A loop tryptophan, with a second tryptophan a few residues away, was the most distinctive residue of the site considered here on hydrogenase maturation factor HypA from Mycobacteriaceae. The binder was an antibody Fv, and each variant was compared with the working design, meaning the best one up to that point. Every structure and effect described here was computed, and none came from a binding experiment.

Target sequence: MHELSLCEAIAGVVKDHADGRHVDVVRVRVGALRQVVPESLSFCWTLVRDAEDMPDAELELECVGAEVRCRACGGQSEITSPWSIWCPECDSSDVEVLHGNEFLVTSLDVS

Starting Fv: VH: QVQLVESGGGVVQPGRSLRLSCASSGFTFSDYNMHWVRQPPGKGLEWVAFIHKDGIIIYYSDSVKGRFTISRDNSKNTVYLQMNSLRAEDTALYYCARDEKETGPGIVMAYWGQGTLVTVSS VL: EIVLTQSPSSLSASVQDRVTITCRASQVIKNRLAWFQQKPGKAPKLLIYAADKLQSGVPSRFRGSGSGTDFTLTISSLQPEDFATYYCQQYHEFPLTFGGGTKVDIK

Folding the sequences together gives this model.
């Protein structure tokens, strides 16, 4: 599953940074363009954390909306569909994603 | 000259996993988006997956979503396709493709590898 | 997802014939259509992008036209090396989709 694979990636990062300490909270920022269902990700995390010997680690999600800047017209806008990245003002495909592609562990609480 | 070389195909039973690799050369790999496309023997083309040059923006076809994972390692100039829970209908020649950043919209598959064959049968 | 319907599914033609292949999209895709050529045992080759723009290194006898939902690939004078299967492909939105293909055989 997409969410399961993402949780495995999270666990890898967490284990690298926890340095053997007990992990209490994992904070993850997820952009809308990642097409993640928060409930599914949280459920998959419960499976992965147990398999990776972090049974008490809780997942906290920050969801970030999708936003682009068009390099053709300079306009900055929110994406109306995550399935299309075309500029809504001038219909150019030459866009820069400003927000919405985030997927990172932002912090850990360890003990 | 742009080269894309797929590997990792083979014969496997249903429910098993395979990992495909696509090694690239002749261009700055980290500047380009990558695709996987498959073609069942004697049939048409089916787009499978897309990964953005930064490795974060990812799309899948509905037929593989949840079972396949595309990834890239820019330090090795390689894109991967992890295929889990394989089914008979996944039997196909799997192509790696690079987009055409400098002409047109940037997601047109301008360069293709030779393909690696995956056969899923009992 | 966007369905692309190609017509015809196959055709036979003689060298120097004018060949026309059509591709119809199930919804408006503007000009975000590409055409590919594939010979047996070979990877697809990009011919046309943005509906009517010729890819570098592709002979000028290939021409793309259309916008919105109706698109055409024309080969103005068919050559022996043009016997292949041709696919349209939309890149307007994900998932990316291909047409069913048109096989062009020598008469």
């Amino acid at each position: 599953m997409h969410e399961l694979s993402l949780c495995e990636a999270i666990a890898g990062v967490v284990k690298d940074h926890a340095d053997g300490r007990h992990v209490d909270v994992v904070r993850v920022r997820v952009g809308a363009l990642r097409q993640v269902v928060p409930e599914s990700l949280s459920f998959c995390w419960t499976l992965v954390r147990d398999a990776e010997d972090m049974p008490d680690a809780e997942l906290e999600l920050e969801c970030v909306g999708a936003e682009v800047r068009c390099r053709a017209c300079g306009g900055q806008s929110e994406i109306t569909s995550p399935w299309s990245i075309w500029c809504p003002e001038c219909d150019s495909s030459d866009v820069e994603v400003l927000h919405g592609n985030e997927f990172l562990v932002t912090s850990l609480d360890v003990s | 000259q742009v080269q894309l070389v797929e590997s990792g195909g083979g014969v496997v039973q249903p429910g098993r996993s395979l990992r495909l690799s696509c090694a690239s050369s002749g261009f700055t790999f980290s500047d380009y988006n990558m695709h996987w496309v498959r073609q069942p023997p004697g049939k048409g083309l089916e787009w499978v997956a897309f990964i953005h040059k930064d490795g974060i923006i990812i799309y899948y076809s509905d037929s593989v979503k949840g079972r396949f994972t595309i990834s890239r390692d820019n330090s090795k100039n390689t894109v991967y396709l992890q295929m889990n829970s394989l089914r008979a209908e996944d039997t196909a020649l799997y192509y790696c493709a690079r987009d055409e950043k400098e002409t047109g919209p940037g997601i047109v598959m301008a360069y293709w590898g030779q393909g690696t064959l995956v056969t899923v049968s009992s | 997802e966007i369905v692309l319907t190609q017509s015809p599914s196959s055709l036979s033609a003689s060298v120097q014939d004018r060949v026309t292949i059509t591709c119809r999209a199930s919804q408006v895709i503007k000009n975000r259509l590409a055409w590919f050529q594939q010979k047996p045992g070979k990877a697809p080759k990009l011919l046309i992008y943005a509906a009517d723009k010729l890819q570098s290194g592709v002979p000028s006898r290939f021409r793309g036209s259309g916008s919105g939902t109706d698109f055409t690939l024309t080969i103005s004078s068919l050559q022996p090396e043009d016997f292949a299967t041709y696919y349209c492909q939309q890149y307007h939105e994900f998932p990316l989709t291909f047409g069913g293909g048109t096989k062009v055989d020598i008469k």

Binder residues carry the prefix H: for the heavy chain or L: for the light chain, and residues without a prefix belong to the target. Numbering runs sequentially along each chain and follows no antibody scheme.

The first variant combined H:Ile57 to Thr in CDR-H2, L:Arg32 to Thr in CDR-L1 and L:Tyr91 to Phe in CDR-L3. The starting Fv could not be placed reliably on the target, so the original residues had no assignable contacts. Together the substitutions were predicted to diminish binding. The variant also lacked a reliable placement, which left the loss unexplained, and it was dropped.

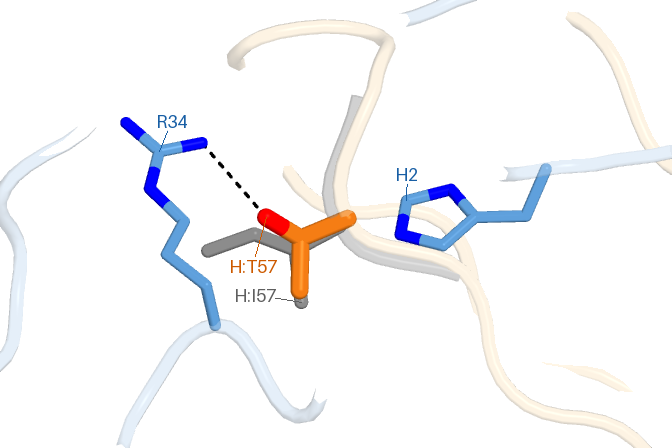
H:Ile57 to Thr near target His2 and Arg34, with the old binder laid onto the new pose, the old side chain in gray, the new one in orange and target residues in blue. Here and below, any dashes link polar atoms that lie close in one sampled model; the text counts only contacts that most of the models share.

The next variant changed H:Tyr59 to Val in CDR-H2, along with L:His92 to Tyr and L:Phe94 to Tyr in CDR-L3, all at positions without known partners. The result was a predicted loss. No dependable complex emerged, and the removal of the heavy-chain ring could not be separated from the two light-chain changes.

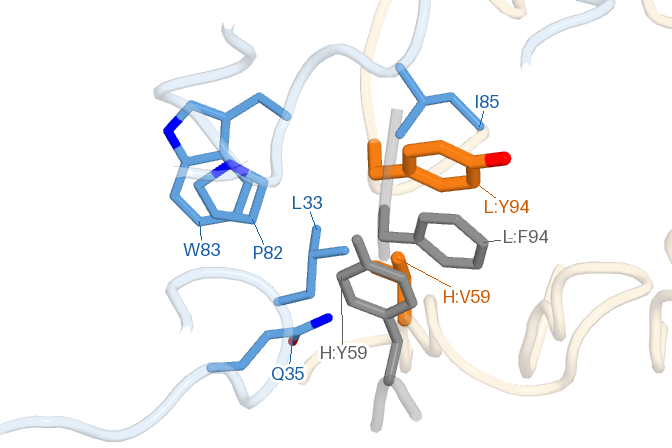
H:Tyr59 to Val and L:Phe94 to Tyr, with target Leu33, Gln35, Pro82, Trp83 and Ile85.

H:Asp54 to Phe and H:Gly55 to Val then made the tip of CDR-H2 more hydrophobic, while L:Lys30 to Ser removed a charge from CDR-L1. What the old residues touched was again unknown. The set was predicted to be harmful. Its position on the target stayed uncertain, so no structural reason could be given.

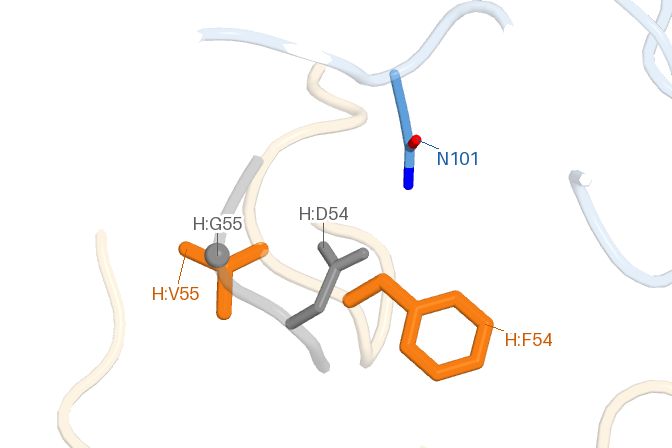
H:Asp54 to Phe and H:Gly55 to Val, with target Asn101.

Another variant replaced three polar residues of undefined contact with hydrophobic ones: H:His52 to Leu in CDR-H2, and L:His92 to Phe and L:Glu93 to Phe in CDR-L3. This was predicted to diminish binding. The added nonpolar surface did not produce a settled complex, and the starting Fv remained the working design.

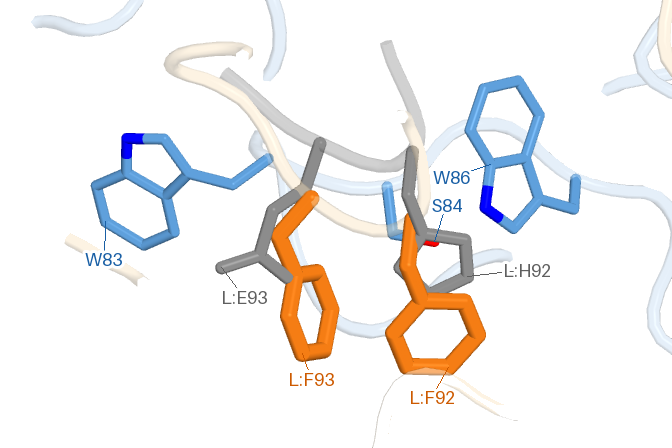
L:His92 to Phe and L:Glu93 to Phe, with target Trp83, Ser84 and Trp86.

H:Ile57 to Leu, tested alone, moved the branch point of a CDR-H2 side chain whose partners were not established. It was predicted to be harmless, with binding about unchanged. Size and hydrophobicity were conserved, the placement remained unresolved, and the substitution was not adopted.

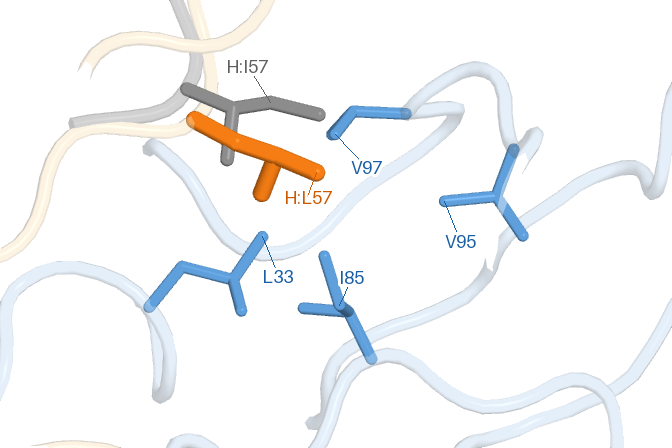
H:Ile57 to Leu with target Leu33, Ile85, Val95 and Val97, the old binder laid onto the new pose.

H:Pro105 to Gly exchanged a rigid residue in CDR-H3, likewise without assignable contacts, for a flexible one. The substitution was predicted to boost binding. The Fv now took up a defined position, in which the backbone of H:Gly105 formed a hydrogen bond to Ser93. Proline restricts the backbone and lacks an amide hydrogen, so glycine may have freed the loop to present its main chain to the target. This variant became the working design.

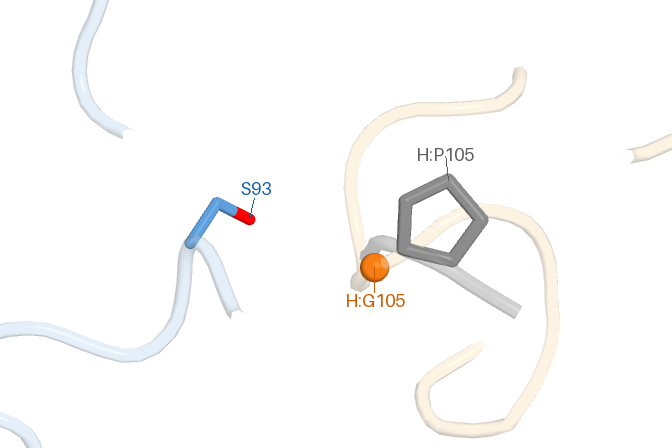
H:Pro105 to Gly with target Ser93, the old binder laid onto the new pose.

On that background, L:Tyr91 to Lys replaced a CDR-L3 ring that rested against Trp86. The outcome was a predicted gain, and the lysine was carried forward. It only grazed Trp86, but the Fv shifted on the target. H:Asp54 gained a hydrogen bond to Asn101, H:Ile56 moved from Val97 and Asn101 to Arg34, and H:Ile57 traded Val97 for Leu33. The lysine's own contacts did not explain the gain, which may have come from this reseating of CDR-H2.

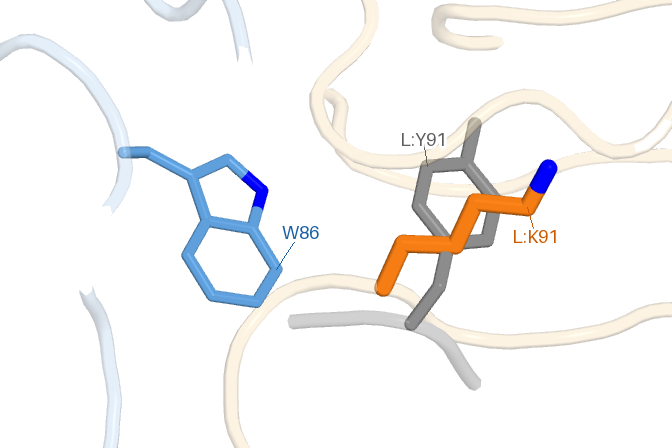
L:Tyr91 to Lys, with target Trp86.

H:Tyr59 to His altered a CDR-H2 residue that lay against Gln35, Pro82, Trp83 and Ile85 and was hydrogen-bonded to the backbone of Pro82. A large predicted loss followed, and the Fv could no longer be placed with confidence. Histidine is smaller and more polar than tyrosine, so it probably could neither cover this mostly nonpolar patch nor reach the Pro82 backbone. The tyrosine was kept.

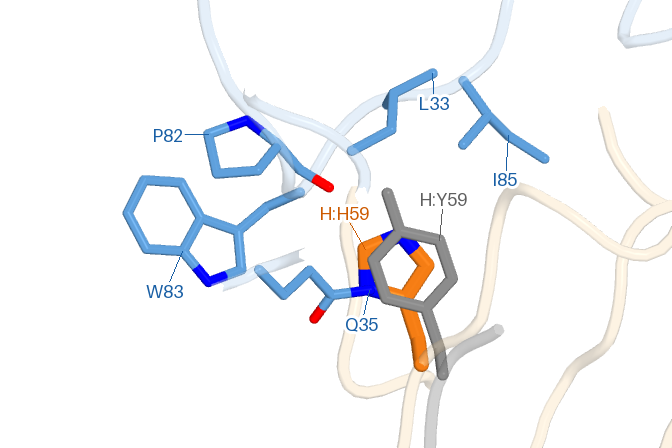
H:Tyr59 to His, with target Leu33, Gln35, Pro82, Trp83 and Ile85.

In the same loop, H:Ile56 to Asn put an amide in place of a hydrocarbon side chain that leaned on Arg34. This was predicted to be very harmful, and no trustworthy complex remained. Although arginine is charged, its side chain has a nonpolar stretch on which isoleucine can pack, and asparagine was presumably a poor partner for that surface.

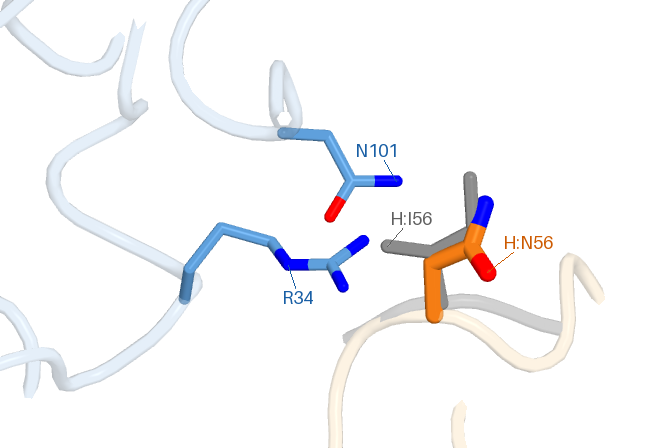
H:Ile56 to Asn, with target Arg34 and Asn101.

H:Ile56 to Leu changed the shape of the same Arg34 partner while keeping it hydrophobic. It was predicted to diminish binding, though less severely than asparagine. The leucine lost the packing on Arg34 and made only marginal contact with Asn101. Taken together, the two variants suggested that both nonpolar character and the beta-branched shape of isoleucine mattered here, and H:Ile56 stayed.

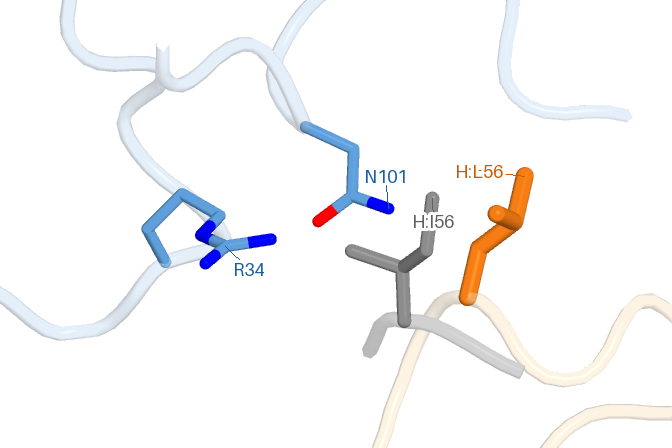
H:Ile56 to Leu, with target Arg34 and Asn101.

A further variant joined H:Asp99 to Gly and H:Gly106 to Ile in CDR-H3 with L:Phe94 to Pro in CDR-L3. H:Asp99 had been hydrogen-bonded to Ser93, and the backbone of H:Gly106 to both Ser93 and the backbone of Asp91. L:Phe94 had packed against Trp86 and shared a main-chain hydrogen bond with Trp83. The combination gave a large predicted loss, with no credible binding geometry, and was discarded. Proline cannot donate a backbone hydrogen bond, isoleucine may have crowded a close approach, and glycine removed a carboxylate. Any of these could have contributed, but none was tested alone.

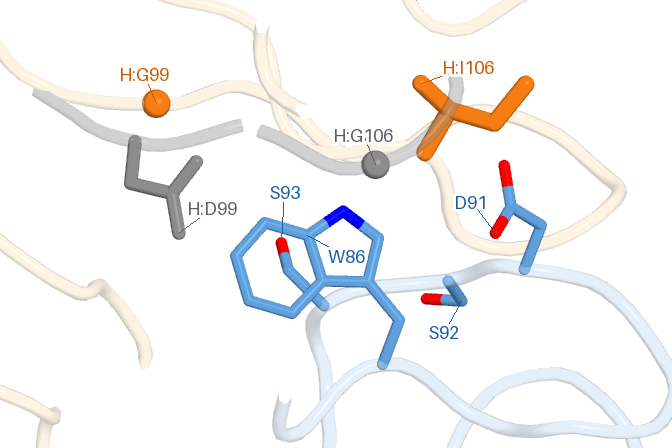
H:Gly106 to Ile and H:Asp99 to Gly with target Trp86, Asp91, Ser92 and Ser93, the variant laid onto the earlier design's pose.

L:Lys91 to His placed a short aromatic side chain where the lysine had brushed Trp86. The substitution was predicted to be harmful and was not retained. Histidine touched Trp86 just as lightly. Elsewhere, H:Ile57 picked up Val97 and the backbone of L:His92 bonded to Ser84, while H:Asp99 lost its bond to Ser93 and L:Glu93 came away from Trp83. These exchanges did not clearly account for the loss, although histidine's shorter reach and mostly neutral state may have played a part.

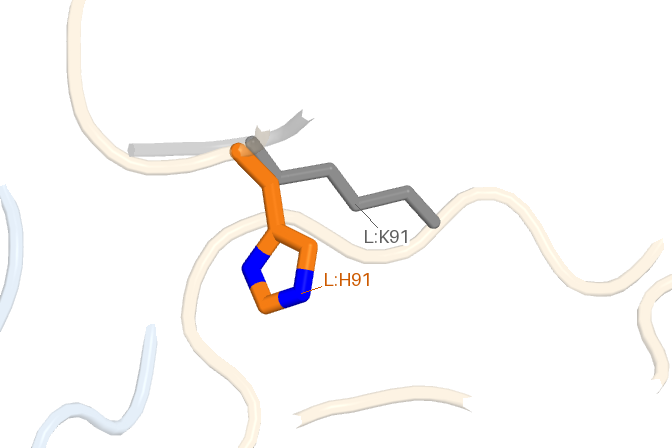
L:Lys91 to His, with no target residue near enough to be drawn.

H:Ile58 to Ser changed a CDR-H2 residue that met the target through a backbone hydrogen bond to Gln35. It was predicted to diminish binding. That bond survived, but H:Asp54 and H:Ile57 both lost contact with Asn101, and H:Ile56 slid from Arg34 to Val97. The isoleucine side chain therefore seemed to support the loop and position its neighbors, and the working design kept it.

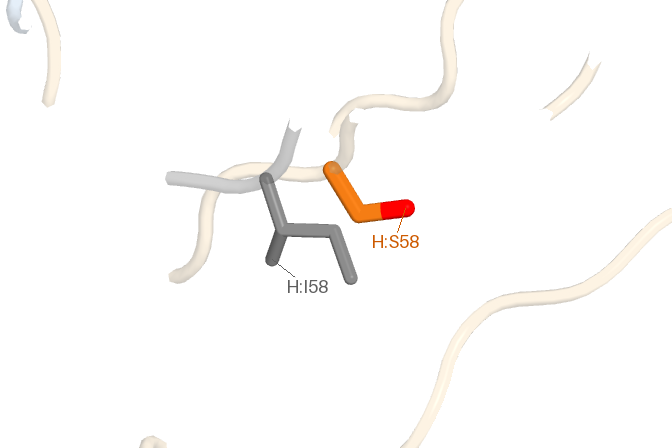
H:Ile58 to Ser, with no target residue within drawing distance.

Three charges were then removed together by H:Lys53 to Asn in CDR-H2, H:Glu100 to Asn in CDR-H3 and L:Lys30 to Ser in CDR-L1. H:Lys53 had formed a salt bridge with Asp94 but also sat close to the like charge of Arg71. H:Glu100 had only skimmed Ser93, and L:Lys30 had no consistent partner. The variant was predicted to boost binding greatly and became the working design.

The new side chains did little directly: H:Asn53 lightly touched Arg71 and Val95, H:Asn100 stayed at the fringe of Ser93, and L:Ser30 found no lasting contact. However, H:Phe50 and H:Val108 now packed against Trp86. CDR-H3 also rearranged, as H:Gly105 took over the main-chain bond to Cys90 from H:Gly104, while the bonds from H:Asp99 to Ser93 and from H:Gly106 to Asp91 disappeared. Relief of the repulsion from Arg71 may have outweighed the lost salt bridge and allowed a closer fit, but no single substitution could be credited.

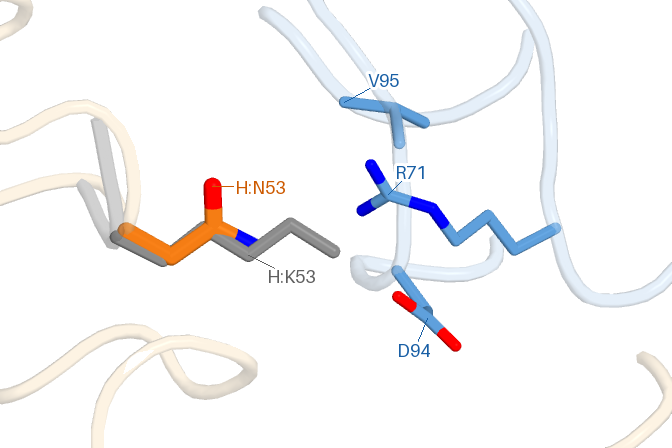
H:Lys53 to Asn, with target Arg71, Asp94 and Val95.

L:Lys91 to Tyr restored the original CDR-L3 residue in this new setting. By now the lysine lay along Trp86 and bonded to it through its own backbone, and it engaged Asp91 through a salt bridge and a hydrogen bond to that residue's main chain. The reversion brought a large predicted loss and was rejected. Tyrosine held no stable contact with the target, and the links from H:Asn33 to Ser93, H:Phe50 to Trp86 and H:Gly105 to Cys90 were lost too. Lysine probably suited this position because its long aliphatic stem could lie on the indole while its charged tip reached the aspartate, a pairing that neither tyrosine nor histidine readily offers.

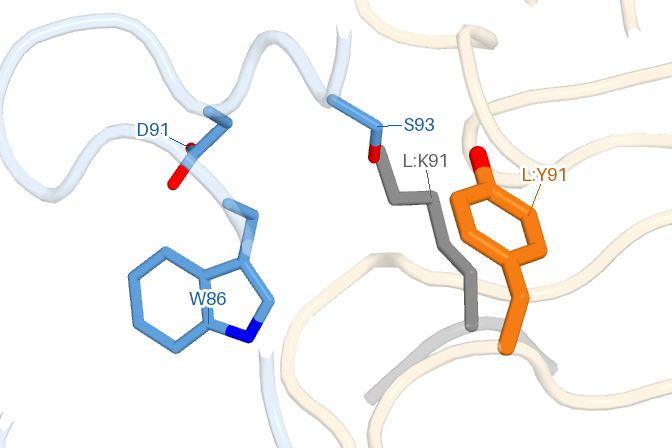
L:Lys91 to Tyr, with target Trp86, Asp91 and Ser93.

The best design overall carried H:Lys53 to Asn, H:Glu100 to Asn, H:Pro105 to Gly, L:Lys30 to Ser and L:Tyr91 to Lys. It showed a large predicted gain over the starting Fv, and its interface was modelled with confidence.

Final Fv: VH: QVQLVESGGGVVQPGRSLRLSCASSGFTFSDYNMHWVRQPPGKGLEWVAFIHNDGIIIYYSDSVKGRFTISRDNSKNTVYLQMNSLRAEDTALYYCARDNKETGGGIVMAYWGQGTLVTVSS VL: EIVLTQSPSSLSASVQDRVTITCRASQVISNRLAWFQQKPGKAPKLLIYAADKLQSGVPSRFRGSGSGTDFTLTISSLQPEDFATYYCQQKHEFPLTFGGGTKVDIK

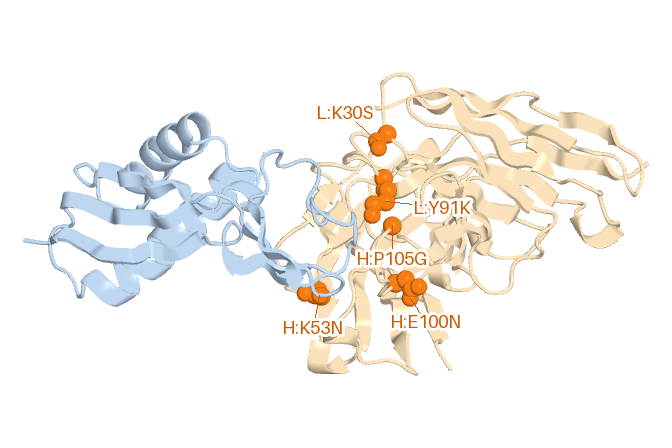
The whole final complex, with the target in pale blue, the binder in pale orange and the side chains that differ from the start as orange spheres.

The predictions favored a binder that surrounded Trp86 with nonpolar surface and met Asp91 with positive charge. H:Phe50, H:Val108 and L:Phe94 provided the former, L:Arg32 the latter, and L:Lys91 both. On the neighboring patch of Pro82, Trp83 and Ile85, they favored the large ring and hydroxyl of H:Tyr59, with L:Glu93 also against Trp83. Along Leu33, Arg34, Gln35 and Asn101, the preferred surface was the hydrophobic run from H:Ile56 to H:Ile58, flanked by hydrogen bonds from H:Asp54 to Asn101 and from H:His52 to the Val95 backbone. The stretch from Cys90 to Asp94 was best matched by a flexible main chain at H:Gly105, with H:Asn33 bonded to the Ser93 backbone and H:Lys101 resting on Asp94.

The predictions argued against shrinking H:Tyr59, reshaping H:Ile56, making H:Ile56 or H:Ile58 polar, and placing proline at H:105 or a ring at L:91. Less certainly, since the evidence came from combined substitutions, they favored a neutral side chain at H:53 beside Arg71 and disfavored bulk at H:106 or proline at L:94, where the binder's backbone had paired with the target's.